Designing a minibinder against stage V sporulation protein S

A protein surface rich in glycine and alanine offers few side chains to grip, so a partner must supply much of the packing while accommodating any charges nearby. Bacterial stage V sporulation protein S poses this problem with a helical face of small residues, bordered by a strand and by arginines and glutamates.

Target sequence: MELIKVSGNSRTSAVAGAIAGVIREHGEASVQAIGAQAVNQAVKALALAQRYLKRDNLEIYMRAEFVDIEIEDKVRTAIRFLVDSRSVEGLADDEDAIA

Starting minibinder, 94 residues: SLAEEYLRAVIAKFPELIRLAREGREKNKKEIRKVIAEIVDLMRKKYEVALPNASEGKKRSKIINLFIELLGQYDLDPEDAYFLFQKFYRKLRQ

The binder engages the site with its third and fourth helices and the loop between them. The third helix lies against target residues E2 to K5, the loop meets target R11, and the fourth helix covers the target helix from S13 to H26. All structures and changes in binding described here are computed from modelled complexes, and none is measured. Each mutant is made from and compared with the working design, the best sequence up to that point.

Mutant 1. With A81Y and R93M, both in the fourth helix, computed binding goes up. Binder A81 touches only target S13, whereas tyrosine spreads across R11, S13 and A14. Position 93 makes only glancing contact before and after, and binder E79 loses its salt bridge to target R55. The broader packing is a plausible cause, although this pair cannot separate the two mutations. Both enter the working design.

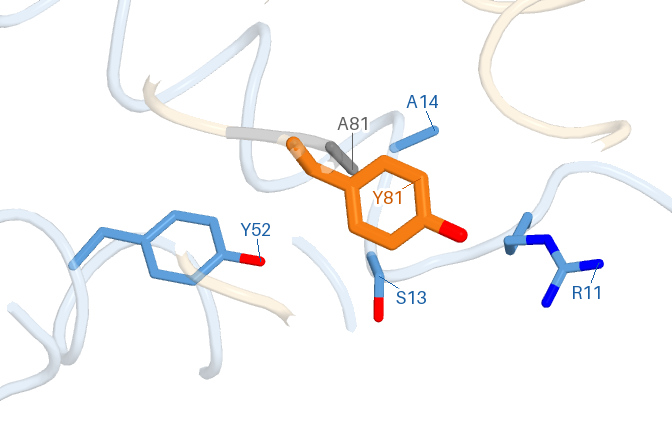
A81Y near target R11, S13 and A14, with the old side chain in gray, the new one in orange and target residues in blue. Only one of the repeated predictions is pictured each time, with dashes for its possible hydrogen bonds; the text goes by what most predictions agree on, which may be fewer bonds.

Mutant 2. E79F with M93R is predicted to bind far worse. In the working design, binder E79 rests against target I98 and binder M93 grazes target E2. The mutant cannot be placed reliably on the target, so no new contacts are available to explain the loss. The pair is dropped.

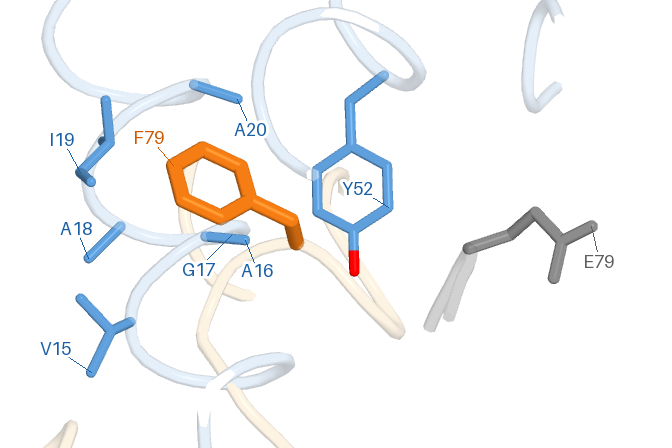
E79F overlaid on the earlier design's pose, with target V15 to A20 and Y52.

Mutant 3. E79I and Y81I together are expected to hurt greatly. Binder residue 79 shifts from target I98 to R55 and A99, and I81 keeps only the contact with target S13. Binder F85 also loses its packing on target G21 and V22. A branched side chain may cover this shallow surface poorly, but either mutation could be responsible, and neither is kept.

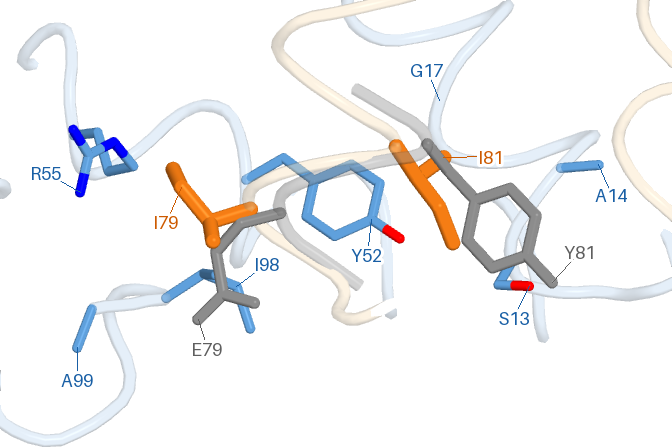
Y81I and E79I with target S13, A14, R55, I98 and A99.

Mutant 4. Computed binding goes down sharply with S61F and Y89F. In the third helix, F61 packs against target L3, which serine only brushes. In the fourth, residue 89 loses its hydroxyl and moves from target E2 and E25 toward A18 and G21. The hydroxyl may hold the ring at the polar rim, though the paired change leaves this uncertain. The working design stands.

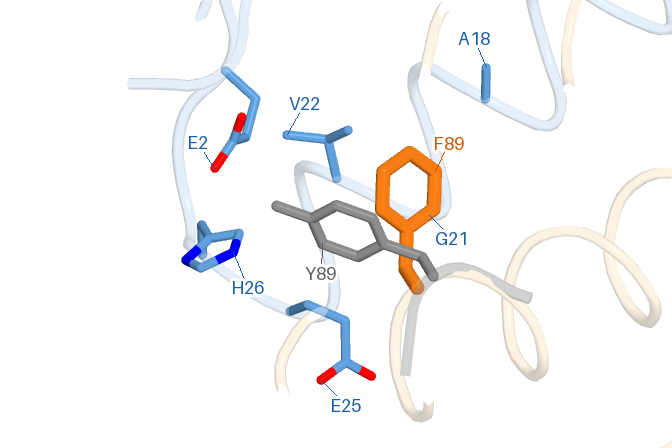
Y89F among target E2, A18, G21, V22 and E25.

Mutant 5. M93R alone is predicted to bind more tightly and is carried forward. Where methionine scarcely reaches target E2, arginine donates a hydrogen bond to the backbone of target E25 and lies against H26. The working design now differs from the start only by A81Y, so that tyrosine is itself favorable. The result also points to E79F as the liability in mutant 2.

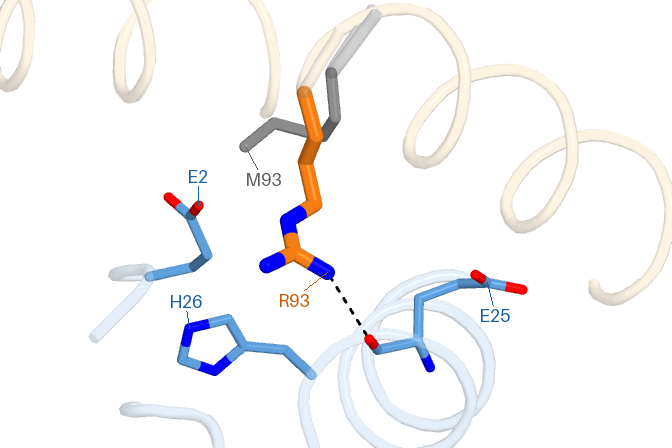
M93R beside target E2, E25 and H26.

Mutant 6. Y82I leaves computed binding about the same. The tyrosine, in the fourth helix, lies across target A20, G21, R24, Y52 and R55 and hydrogen bonds to D56. Isoleucine gives up that bond but packs against target G17, A20, R24 and Y52, suggesting that nonpolar contact is sufficient here. Y82 stays.

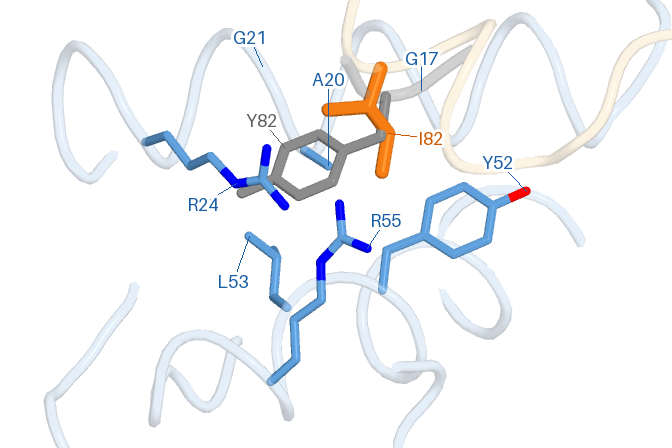
Y82I with target G17, A20, R24 and Y52.

Mutant 7. Y89P is predicted to destabilize the complex severely. It removes a ring that contacts target E2, V22, E25 and H26, along with a hydrogen bond to E2. Proline also lacks the backbone NH that a helix needs and may distort the binder. No dependable model of the complex emerges, and Y89 is retained.

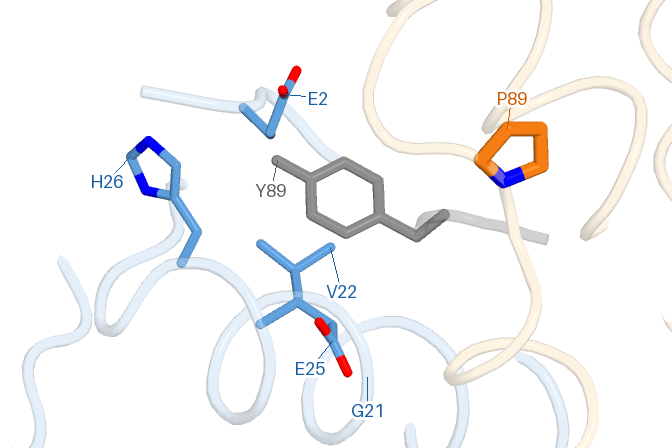
Y89P overlaid on the earlier design's pose, with target E2, V22, E25 and H26.

Mutant 8. P78G with Y81K makes little difference to predicted binding. Near the start of the fourth helix, glycine loses proline's packing and backbone hydrogen bond to target Y52. K81 keeps contact with target S13 and A14 and hydrogen bonds to S13, but leaves R11, whose salt bridge to binder D75 also disappears. The contacts do not explain why these losses are tolerated. Neither mutation is adopted.

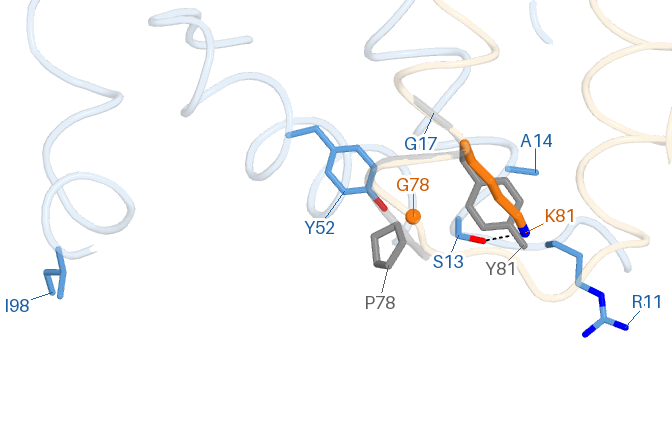
Y81K and P78G with target R11, S13, A14 and Y52.

Mutant 9. Y89K is predicted to bind much more weakly and is set aside. Lysine might seem suited to target E2 and E25, yet the mutant finds no trustworthy bound arrangement. A flexible, charged chain apparently cannot replace a ring that also covers the nonpolar target V22.

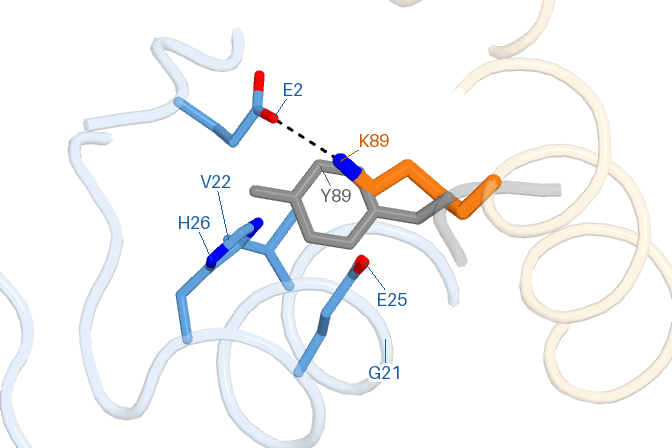
Y89K with target E2, V22, E25 and H26.

Mutant 10. Y74F is expected to be neutral. This binder loop residue only skims target R11 with either ring, so the hydroxyl probably contributes little to the interface. The working design keeps Y74.

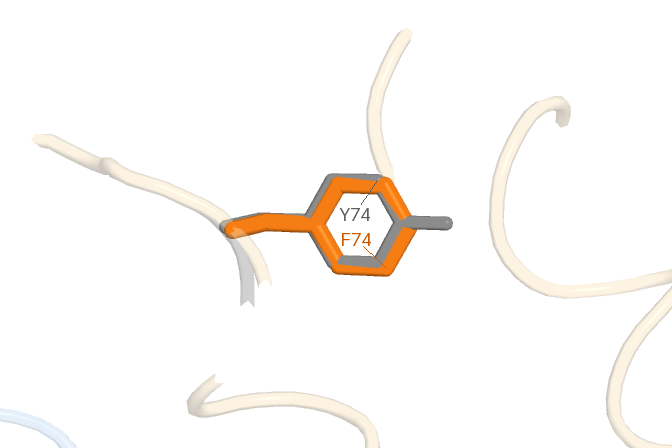
Y74F, with no target residue near enough to be drawn.

Mutant 11. Computed binding holds level with Y81M and Y82L. M81 still covers target S13 and A14, though not R11. L82 makes a smaller patch on target G17 and Y52, while binder Q86 gains a hydrogen bond to target R24. Aromatic rings thus appear dispensable in this combination, but with no gain both tyrosines remain.

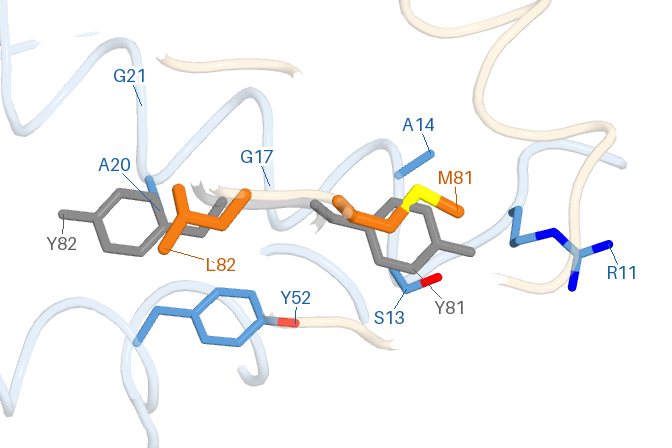
Y82L and Y81M with target R11, S13, A14, G17 and Y52.

Mutant 12. Y81K on its own is predicted to bind far worse and is discarded. Lysine again trades packing on target R11 for a hydrogen bond to S13, and binder D75 loses its salt bridge. Repulsion between lysine and target R11 may contribute. Mutant 8 tolerates the same losses, however, so the cost seems to depend on binder residue 78, where glycine perhaps allows some adjustment.

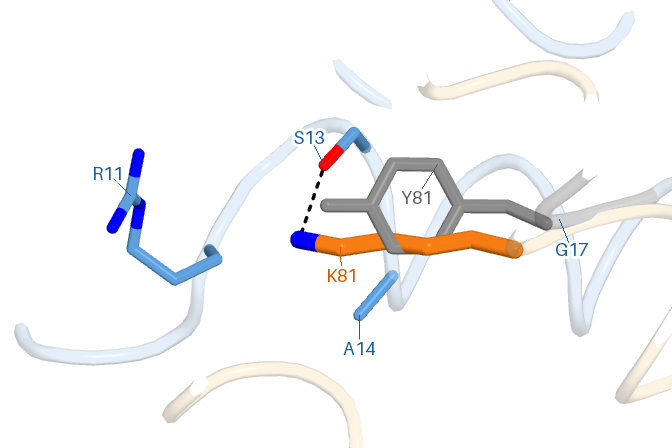
Y81K beside target R11, S13, A14 and G17.

Mutant 13. G72F with Q73E sends computed binding steeply down. At the end of the binder's third helix, G72 makes a backbone hydrogen bond to target R11, which Q73 hardly contacts. A phenyl ring could crowd this close approach, but the mutant's placement is too uncertain to tell, and the two mutations are not separated. Both are dropped.

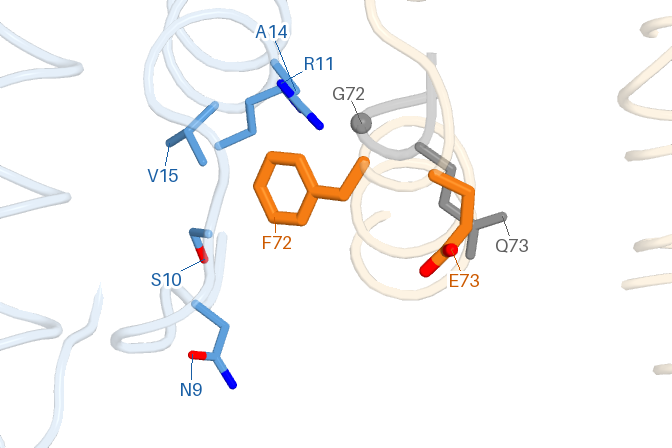
G72F and Q73E near target N9, S10, R11 and A14.

Mutant 14. The charge reversals E79K and R93E are predicted to destabilize the complex greatly. K79 gains packing on target I98 and A99. E93 hydrogen bonds to target H26 but loses arginine's bond to the E25 backbone, and binder F85 leaves target V22. A carboxylate near target E25 is plausibly unfavorable, although K79 may share the blame. The working design is unchanged.

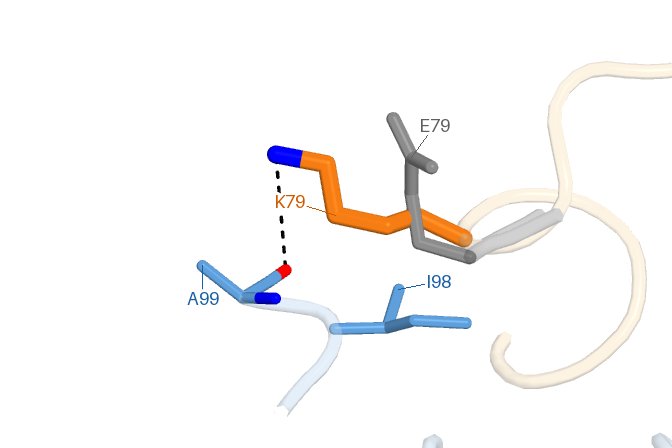
E79K beside target I98 and A99.

Mutant 15. Y81V is expected to hurt badly and is not kept. The bound structure cannot be modelled with confidence, but valine is probably too short to span target R11, S13 and A14 as tyrosine does. Like isoleucine in mutant 3, it branches close to the backbone, whereas the methionine tolerated in mutant 11 is long and unbranched.

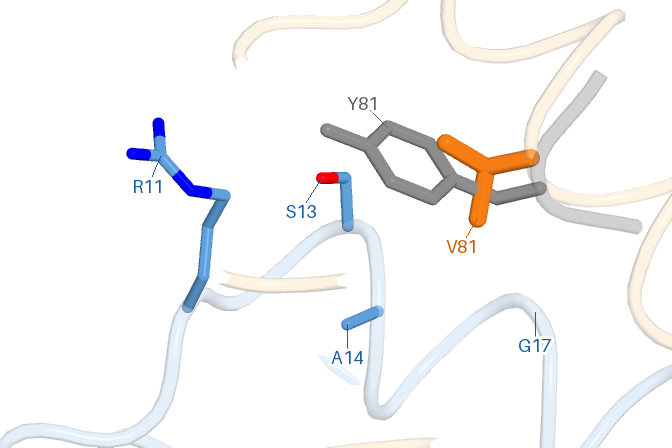
Y81V with target R11, S13, A14 and G17.

Mutant 16. S61Y is predicted to bind about as well as the working design. The ring turns serine's marginal contact with target L3 into packing, and binder Y81 gains a hydrogen bond to target R11. These additions bring no evident benefit, so S61 stays. The tolerance for a ring here suggests that Y89F is the more costly mutation in mutant 4.

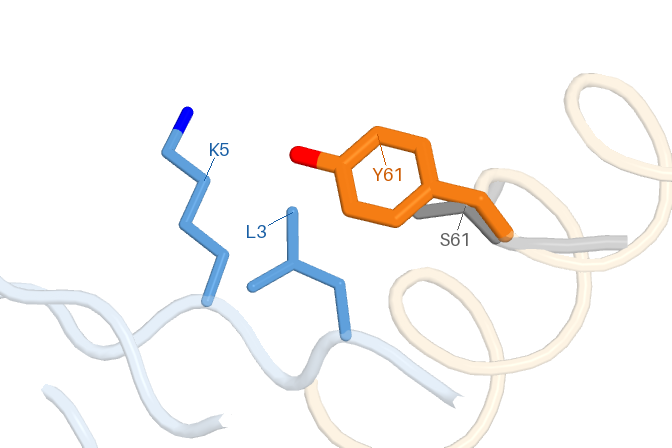
S61Y beside target L3 and K5.

Mutant 17. S61T is predicted to stabilize the complex and joins the working design. Threonine keeps serine's hydroxyl, adds a methyl group and settles against L3 on the target strand. Since tyrosine also reaches that leucine without benefit, the advantage may lie in a compact fit.

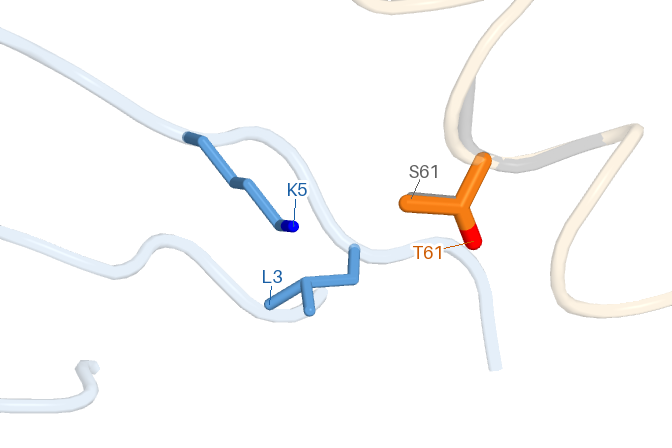
S61T beside target L3 and K5.

Mutant 18. When Y81K is made alongside T61, computed binding goes down. Lysine once more hydrogen bonds to target S13 and leaves R11, which loses both its salt bridge to binder D75 and its hydrogen bond to the backbone of binder Y74. With binder P78 present, tyrosine again appears the better neighbor for this arginine, and it is retained.

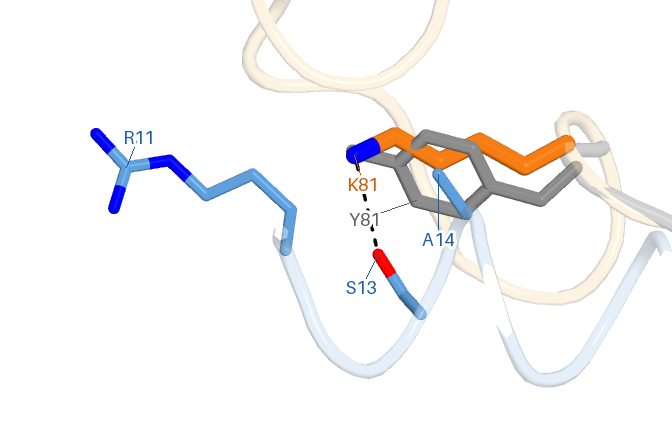
Y81K with target R11, S13 and A14.

Mutant 19. N65K, in the third helix, produces no clear change in predicted binding. Asparagine's amide hydrogen bonds to the backbone of target L3 and K5. Lysine keeps a bond to K5 and reaches target S7 and S10, while binder I68 loses contact with target I4. Gains and losses appear to cancel, and N65 remains.

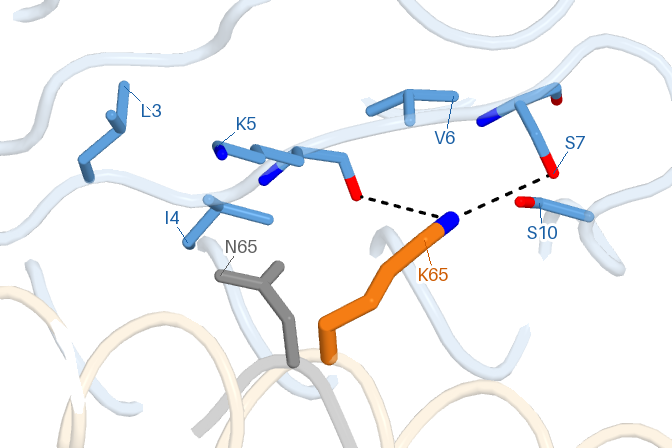
N65K with target L3, I4, K5, S7 and S10.

The best design overall is mutant 17, which is predicted to bind far better than the start. It carries S61T and A81Y, position 93 having returned to arginine.

Final sequence: SLAEEYLRAVIAKFPELIRLAREGREKNKKEIRKVIAEIVDLMRKKYEVALPNASEGKKRTKIINLFIELLGQYDLDPEDYYFLFQKFYRKLRQ

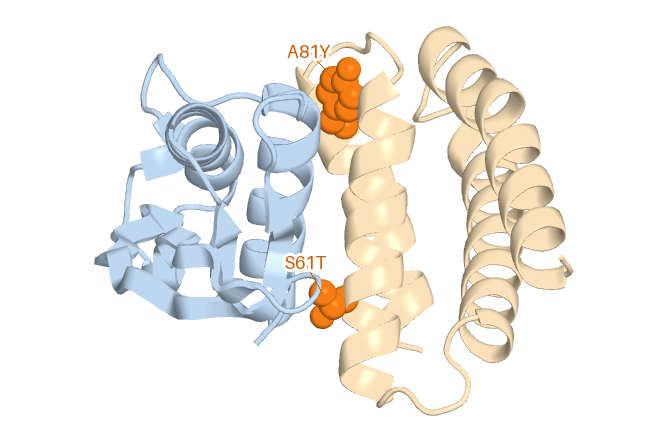
The whole final complex, with the target in pale blue, the binder in pale orange and the side chains from S61T and A81Y as orange spheres.

The predictions favor a binder that lays large side chains over the target's small helical residues. Binder I68 and F85 supply nonpolar packing around target A18, although neither is varied here. Tyrosine is favored at binder position 81, where it spans target R11 to A14, and at 89, where it combines packing on target V22 with a hydrogen bond to E2. Binder position 82 is more permissive, accepting isoleucine or, together with M81, leucine.

At the edges, the predictions favor a compact threonine at binder position 61 against target L3 and an arginine at 93 reaching the backbone of target E25. The best design also keeps N65 bonded to the target strand, G72 and D75 engaged with target R11, and R60 and R90 paired with target glutamates.

In the binder, the predictions argue against valine at 81, lysine there while P78 is present, proline or lysine at 89, and phenylalanine at 79. Phenylalanine at 72 or 89, isoleucine at 81 and glutamate at 93 also look unfavorable, with less certainty because each appears only alongside another mutation.